Working through substitutions in a nanobody against a Peptoclostridium DUF551 protein

The target is a DUF551 domain-containing protein from Peptoclostridium, possibly just one domain of it: MKTWEMIKAFSENPNLVFINKRLEEDEPSLRLKFMEGILVWTKDGKHPYDSEFTISKRVLNDEWIPEEE

The starting binder is a nanobody (VHH): QVQLVESGGGLVQAGGSLRLSCAASGFTFSTRLMRWYRQAPGKEREWVAAILAGSDVTYYADSVKGRFTISRDNAKNTVYLQMNSLKPEDTAVYYCNVVLRRGGSTSREYWGQGTQVTVSA

Predicted starting complex, target first:
């Protein structure tokens, strides 16, 4: 799904976890999820990895896959 | 060149306190999430705490919640770990960490050399 669809999905269920298709090839364990009310990148699902989620021109055109777990 | 230098470790009795510092250089500190890890002898390195850039939002491992406080001073390019109510199981080498993305798709992790914390019974 596109970035705007991912944001809509989070508004309906903030417990979702997403994979970024562009980043998956180089970092297959990277996930996007809410932690303590902030949307953050994580590799282990337990703590933030590199940053909070931010909007950029590149991210606006990304595709996302929901993780089933 | 990215550099992270931890300091403030030492020997302390159980129930005591220490404040660790990590001086950072070679990147734009104020825009980066900073993390603390620790490694006890014979154990895997474990995450301890994280602090977001530009905000006071903090994250803690369950084992240290309520005892440890991560903070930052962007003017000094320094991240801190205030450790209170120390226990012998907190004995470890403590490392600070930053992750930088090169070219927007690949990340690189940078680690300091560590500072030893020893908590005696």
């Amino acid at each position: 799904m596109k970035t705007w669809e991912m944001i809509k999905a989070f508004s309906e269920n903030p417990n979702l976890v997403f994979i970024n298709k562009r980043l998956e090839e180089d970092e297959p364990s990277l996930r996007l999820k809410f932690m303590e009310g902030i949307l953050v990148w994580t590799k282990d699902g337990k703590h933030p990895y590199d940053s909070e989620f931010t909007i950029s021109k590149r991210v606006l055109n990304d595709e996302w896959i929901p993780e089933e777990e | 060149q990215v550099q992270l230098v931890e300091s403030g470790g030492g020997l302390v009795q159980a129930g005591g306190s220490l404040r660790l510092s990590c001086a950072a250089s070679g990147f734009t500190f104020s825009t980066r999430l900073m993390r603390w890890y620790r490694q006890a002898p014979g154990k895997e390195r474990e995450w301890v705490a994280a602090i977001l850039a530009g905000s006071d939002v903090t994250y803690y491992a369950d084992s240290v919640k309520g005892r440890f406080t991560i903070s930052r001073d962007n003017a000094k390019n320094t991240v801190y770990l205030q450790m209170n109510s120390l226990k012998p199981e907190d004995t470890a080498v403590y490392y600070c960490n930053v992750v930088l993305r090169r070219g927007g798709s690949t990340s690189r992790e940078y680690w300091g050399q560590g500072t030893q914390v020893t908590v005696s019974a």

Numbering runs sequentially along each chain and follows no antibody scheme. The site centers on a target loop running from Lys46 to Glu52. Nearby target residues include Met35, Glu36, Ile38 and Val40 in and around the strands, helical Arg22, Leu23 and Asp26, and loop residues Glu27 and Leu30. The surface mixes carboxylates with hydrophobic patches.

All structures and effects here come from computation, and none from experiment. Every substitution is in the binder, and each variant is compared with the working design, meaning the best one so far.

We begin with Leu33→Asp + Gly103→Ala + Gly104→Ser. Leu33 in CDR1 rests against the target's Pro48, Asp50 and Ser51. In CDR3, Gly103 has no lasting contact and Gly104 just grazes target Arg22 and Arg58. Predicted affinity is reduced, and the variant cannot be placed on the target with confidence. A carboxylate beside target Asp50 is a plausible culprit, but replacing the glycines could also restrict CDR3, and the effects cannot be separated.

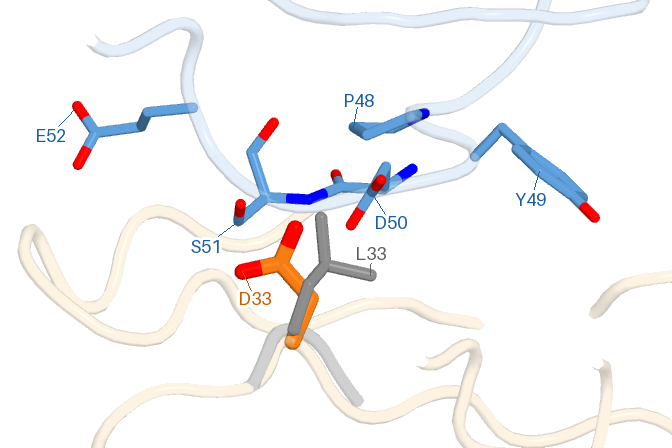
Leu33→Asp near target Pro48, Asp50 and Ser51, with the old side chain in gray, the new one in orange and target residues in blue. Each close-up shows one of several predicted models, with close polar atoms joined by dashes; the description keeps to bonds found in a majority of the models.

Leu52→Met changes a CDR2 residue that leans on target Ile38. With it in place, predicted binding is about the same as for the working design. The methionine lies against target Pro48 and Glu52 instead, while the binder's Arg35 and Ala50 lose their contacts with Pro48 and its Leu33 leaves Ser51. The flexible side chain seems to trade one set of contacts for another, so leucine stays.

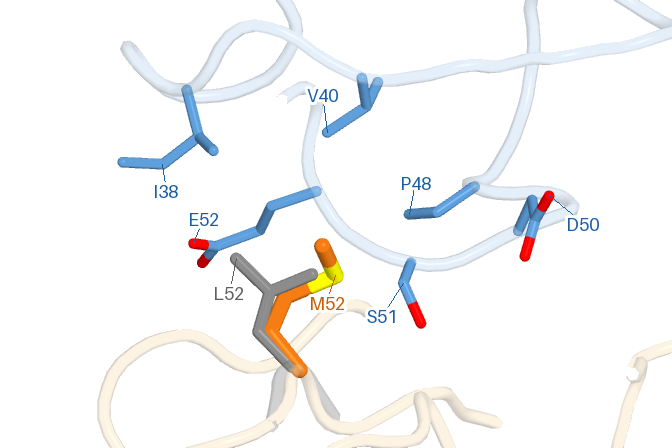
Leu52→Met with target Ile38, Pro48 and Glu52.

Gly54→Arg puts a long, positive side chain at a CDR2 position with no steady contact. Introduced into the working design, it produces a predicted gain in binding. Arg54 forms a salt bridge with target Glu52, probably helping because it reaches a charge that glycine cannot, without displacing an existing contact. It joins the working design.

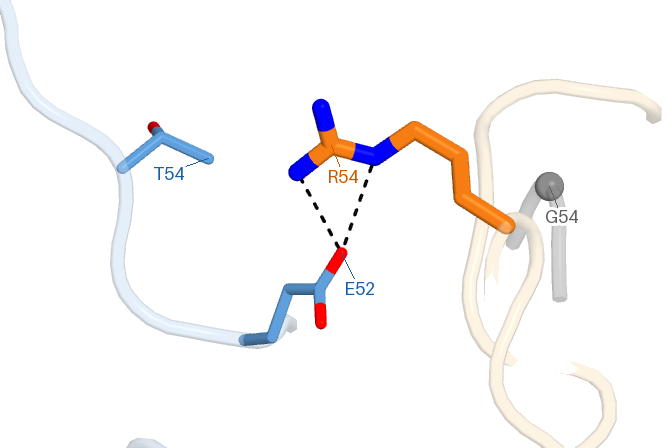
Gly54→Arg beside target Glu52 and Thr54.

Arg101→Leu alters a CDR3 residue that makes salt bridges with target Glu27 and Asp50. Predicted affinity is sharply reduced, and no reliable binding arrangement emerges. Arg101 links two acidic residues from different parts of the target chain. Leucine can offer neither of them a charge or a hydrogen bond, which likely explains the loss.

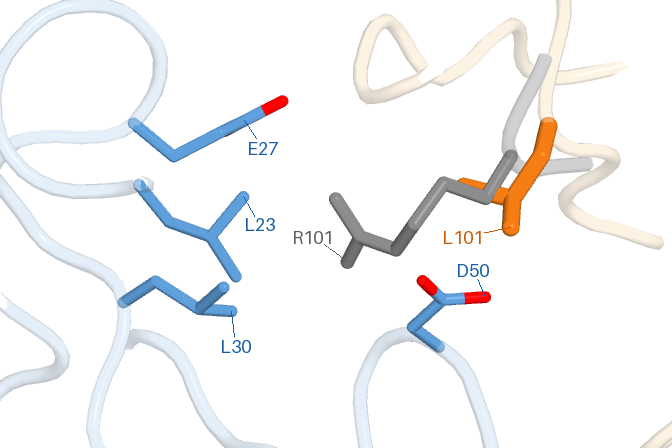
Arg101→Leu among target Leu23, Glu27, Leu30 and Asp50.

Glu109→Trp replaces a CDR3 side chain that both hydrogen-bonds to target Tyr49 and lies against it. With tryptophan there, modelled binding is weaker than for the working design. Trp109 keeps both kinds of contact, and CDR2 gains backbone hydrogen bonds to target Glu52. However, the binder's Arg35 comes off Tyr49, Tyr37 loses its hydrogen bond to target His47, and Val57 leaves target Ile38. The bulky ring may shift how the whole nanobody sits. Glu109 is retained.

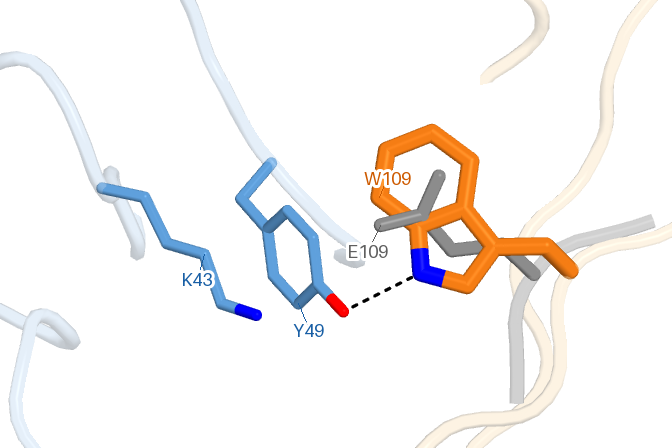
Glu109→Trp next to target Tyr49 and Lys43.

Tyr59→Ile concerns a CDR2 ring that covers target Met35, Glu36 and Pro48 and hydrogen-bonds to the Met35 backbone. It produces no net change in predicted binding. Isoleucine covers the same residues without the hydrogen bond, while the binder's Trp47 picks up Pro48 and its CDR3 contacts shuffle a little. Hydrophobic coverage appears to matter more here than the hydroxyl. With nothing gained, tyrosine remains.

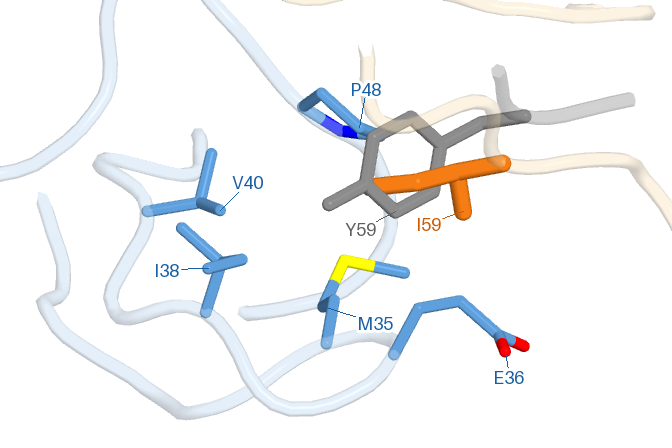
Tyr59→Ile facing target Met35, Glu36 and Pro48.

Val99→Arg changes a small CDR3 residue tucked against target Tyr49 and Asp50. Computed affinity is greatly reduced, and the model finds no trustworthy way to seat the variant. An arginine near Asp50 sounds attractive, but there is probably too little room for it where valine fits. A nearby opposite charge helps only if the side chain can be accommodated.

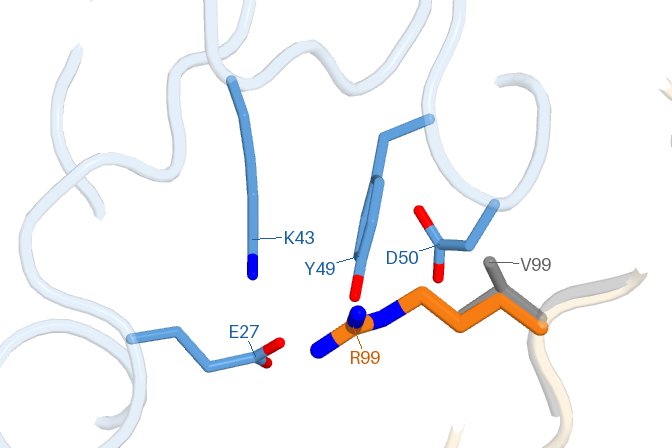
Val99→Arg laid onto the earlier design's pose, with target Glu27, Lys43, Tyr49 and Asp50.

Arg35→Ile takes a CDR1 residue that hydrogen-bonds to the backbone of target Pro48 and rests on Tyr49. With this substitution, expected binding is about level with the working design. Ile35 keeps the Tyr49 packing but cannot make the hydrogen bond. The binder's Trp47 gains contact with Pro48, while its Tyr37 and Ser107 lose hydrogen bonds to target His47 and Tyr49. Arginine's polar contact may be worth little on balance, and the substitution is not kept.

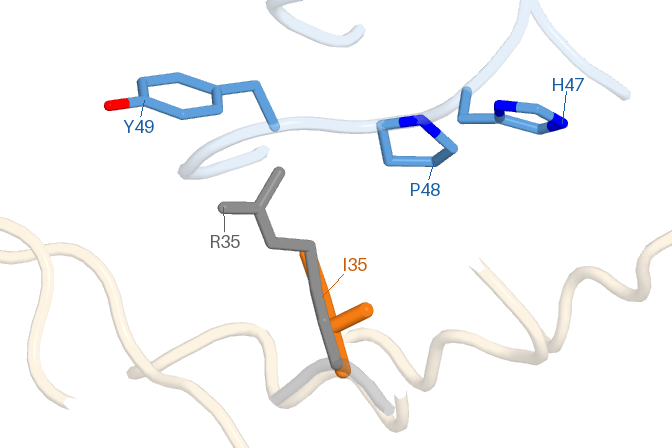
Arg35→Ile beside target His47, Pro48 and Tyr49.

Arg35→Lys revisits that position, with the same Pro48 and Tyr49 contacts at stake. It produces a large gain in predicted binding. Lys35 hydrogen-bonds to the backbones of both target residues, although the bond between binder Tyr37 and target His47 disappears. Lysine's compact ammonium group plausibly fits these carbonyls better than arginine's broad, flat guanidinium does. Lys35 is carried forward alongside Arg54.

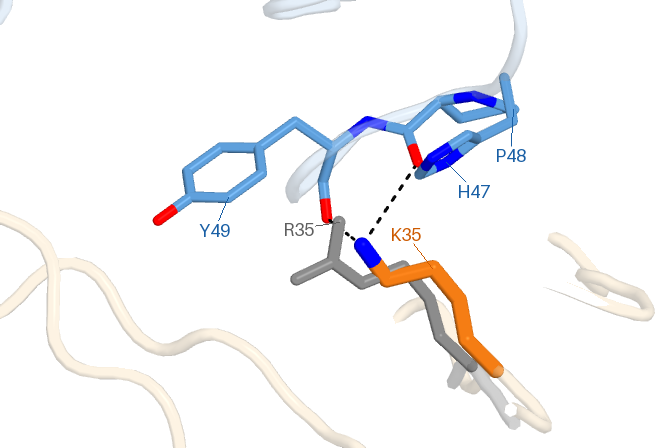
Arg35→Lys beside target His47, Pro48 and Tyr49.

Next comes Ser55→Glu + Val99→Leu + Ser105→Thr. Ser55 in CDR2 only brushes target Glu52, Val99 sits against target Tyr49 and Asp50, and Ser105 in CDR3 touches target Leu23 and hydrogen-bonds to Asp26. Predicted affinity is much reduced. Glu55 finds no steady partner, Leu99 keeps valine's contacts, and Thr105 keeps Leu23 but loses the Asp26 bond. The binder also loses hydrogen bonds from Lys35 to target Pro48 and from Ser107 to target Glu27 and Tyr49. Crowding at 99 would fit the arginine result, but charge repulsion at 55 or the change at 105 could equally contribute.

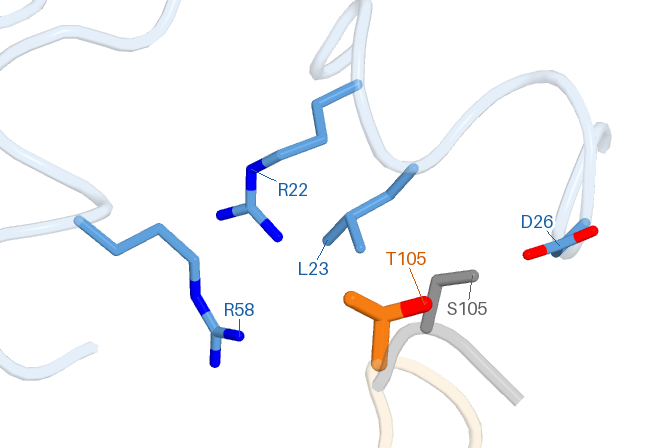
Ser105→Thr with target Arg22, Leu23, Asp26 and Arg58.

Gly103→Asn gives a side chain to a CDR3 position that has no regular contact with the target. With it in place, modelled binding roughly matches the working design. Asn103 only skims target Arg58, and the hydrogen bond from binder Tyr37 to target His47 returns without evident benefit. Position 103 seems peripheral and need not be glycine, though the working design keeps it.

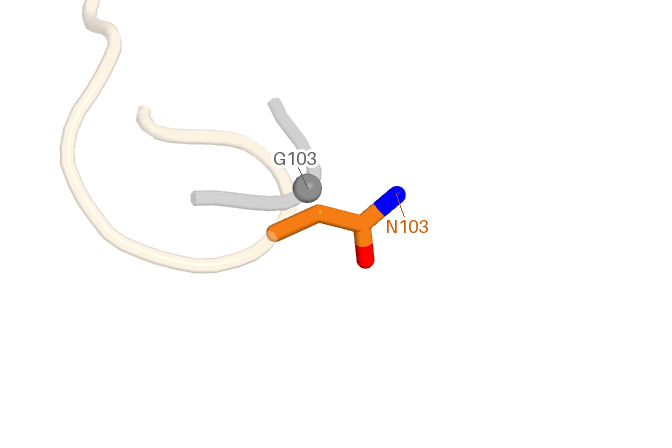
Gly103→Asn, with no target residue close enough to be drawn.

Lys35→Leu swaps out the side chain that bonds to the backbones of target Pro48 and Tyr49. This produces a loss in predicted binding. Leu35 scarcely reaches either residue. The binder's Ala50 gains contact with Pro48, but Leu33 loses it, and Ser105 and Ser107 lose contacts with target Leu23 and Tyr49, respectively. Isoleucine could match arginine here, yet leucine falls short of lysine, which suggests that the advantage lies in a well-placed hydrogen-bond donor. Lys35 stays.

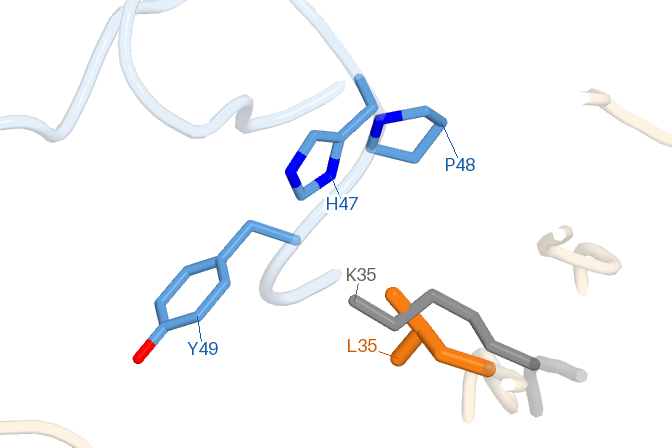
Lys35→Leu near target His47, Pro48 and Tyr49.

Ser55→Lys + Thr106→Lys + Ser107→Leu involves both CDR2 and CDR3. Ser55 has marginal contact with target Glu52, as Thr106 does with target Asp26 and Glu27, while Ser107 hydrogen-bonds to target Glu27 and Tyr49. Predicted affinity is improved. Leu107 nestles against target Glu27, Leu30, Tyr49 and Asp50, and bonds to Glu27 through its backbone. Lys106 lies against Asp26, and Lys55 has no steady partner.

The gain comes despite losing the salt bridge from binder Arg101 to Glu27, the Lys35 bond to target Pro48 and the Val57 contact with target Ile38. Leucine's broader packing is an appealing explanation, but extra positive charge near an acidic surface may also help, and no variant separates them. All three substitutions enter the working design.

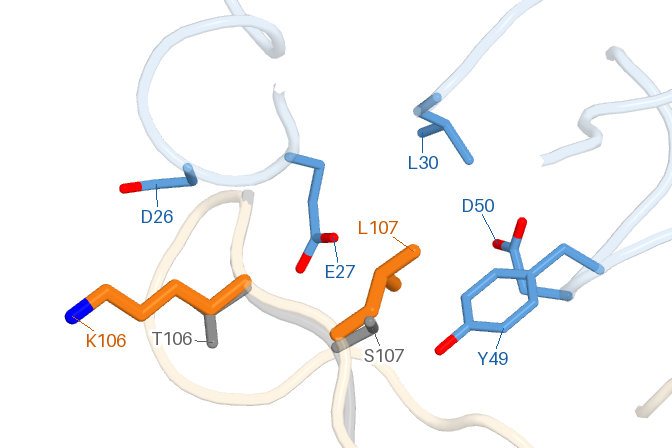
Ser107→Leu and Thr106→Lys with target Asp26, Glu27, Leu30, Tyr49 and Asp50.

Leu33→Thr + Tyr59→Phe + Lys106→Gly changes residues that touch, in turn, the target's Pro48, Asp50 and Ser51, its Met35, Glu36 and Pro48, and its Asp26. With these in place, expected binding is weaker than for the working design. Thr33 exchanges leucine's packing for a hydrogen bond to the Asp50 backbone. Phe59 loses the Met35 hydrogen bond but adds contact with target Ile38, and Gly106 hardly touches target Glu27. The binder's Leu52 also comes off target Glu52. Since isoleucine is tolerated at 59, the lost packing at 33 or 106 is the likelier cause, though neither is isolated.

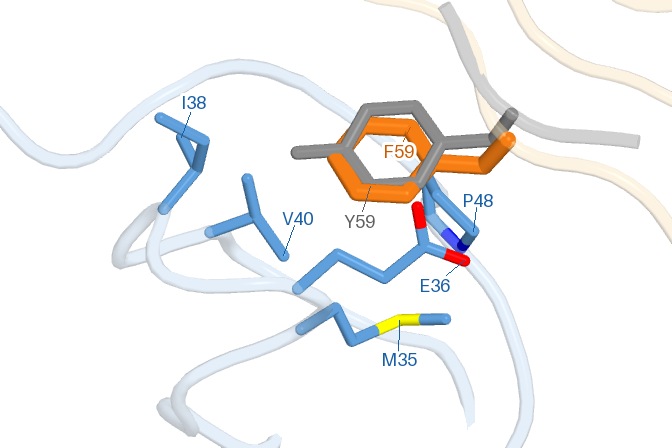
Tyr59→Phe with target Met35, Glu36, Ile38 and Pro48.

Leu33→Arg, on its own, replaces the side chain lying on target Pro48, Asp50 and Ser51. It produces a large loss in computed binding and leaves no dependable model of the complex. Every variant that replaces Leu33 fares worse, whether with a negative, neutral polar or positive residue, although only this one isolates the position. The spot probably needs a moderately sized hydrophobic side chain despite the acids around it.

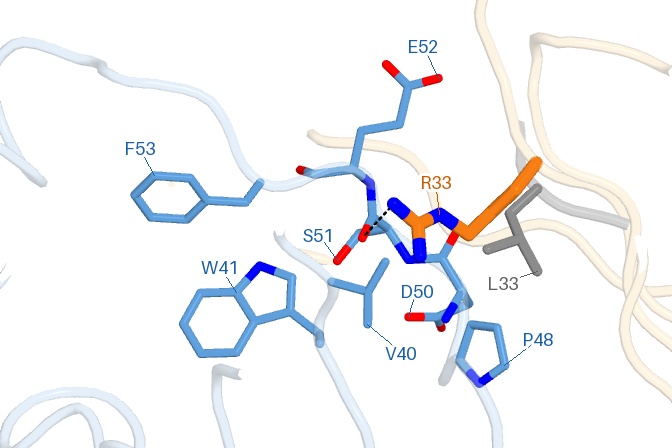
Leu33→Arg near target Pro48, Asp50, Ser51 and Glu52.

Tyr59→Trp enlarges the ring that sits on target Met35, Glu36 and Pro48 and bonds to the Met35 backbone. Predicted affinity is essentially unchanged. Trp59 preserves those contacts and extends to target Ile38 and Val40. The binder's Lys35 and Ala50 regain contact with Pro48, and Val57 with Ile38. The contacts do not explain why this fuller interface brings no gain, and Tyr59 is kept.

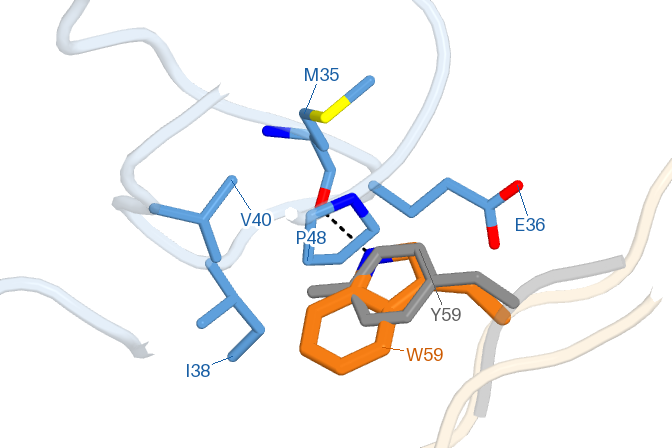
Tyr59→Trp with target Met35, Glu36, Ile38, Val40 and Pro48.

The best design overall carries Arg35→Lys + Gly54→Arg + Ser55→Lys + Thr106→Lys + Ser107→Leu. It has a confidently modelled interface and is predicted to bind far better than the starting nanobody: QVQLVESGGGLVQAGGSLRLSCAASGFTFSTRLMKWYRQAPGKEREWVAAILARKDVTYYADSVKGRFTISRDNAKNTVYLQMNSLKPEDTAVYYCNVVLRRGGSKLREYWGQGTQVTVSA

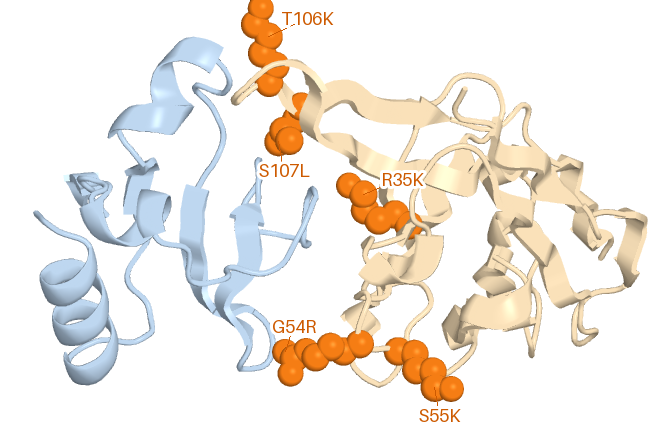
The whole final complex, with the target in pale blue, the binder in pale orange and side chains that differ from the start as orange spheres.

For this target, the predictions favor a close fit around its loop from Pro48 to Asp50. On the binder, that means leucine at 33, a small hydrophobe such as valine at 99, and lysine at 35 to bond to the loop's backbone. Glutamate does better than tryptophan at 109, beside target Tyr49. Position 59 accepts tyrosine, isoleucine or tryptophan over target Met35 and Pro48.

Positive charge is favored where it has room to reach a carboxylate, as binder Arg54 does with target Glu52. Arg101 is worth keeping, since replacing it is costly when tested, although its salt bridges are not among the final design's main contacts. Leu107 against target Leu30 and Tyr49, Lys106 against target Asp26, and Lys55 are supported only as a group. The predictions argue against arginine at 33 or 99 and leucine at 35 or 101, and, less certainly, against small polar residues at 33 and new acidic residues facing this already acidic site.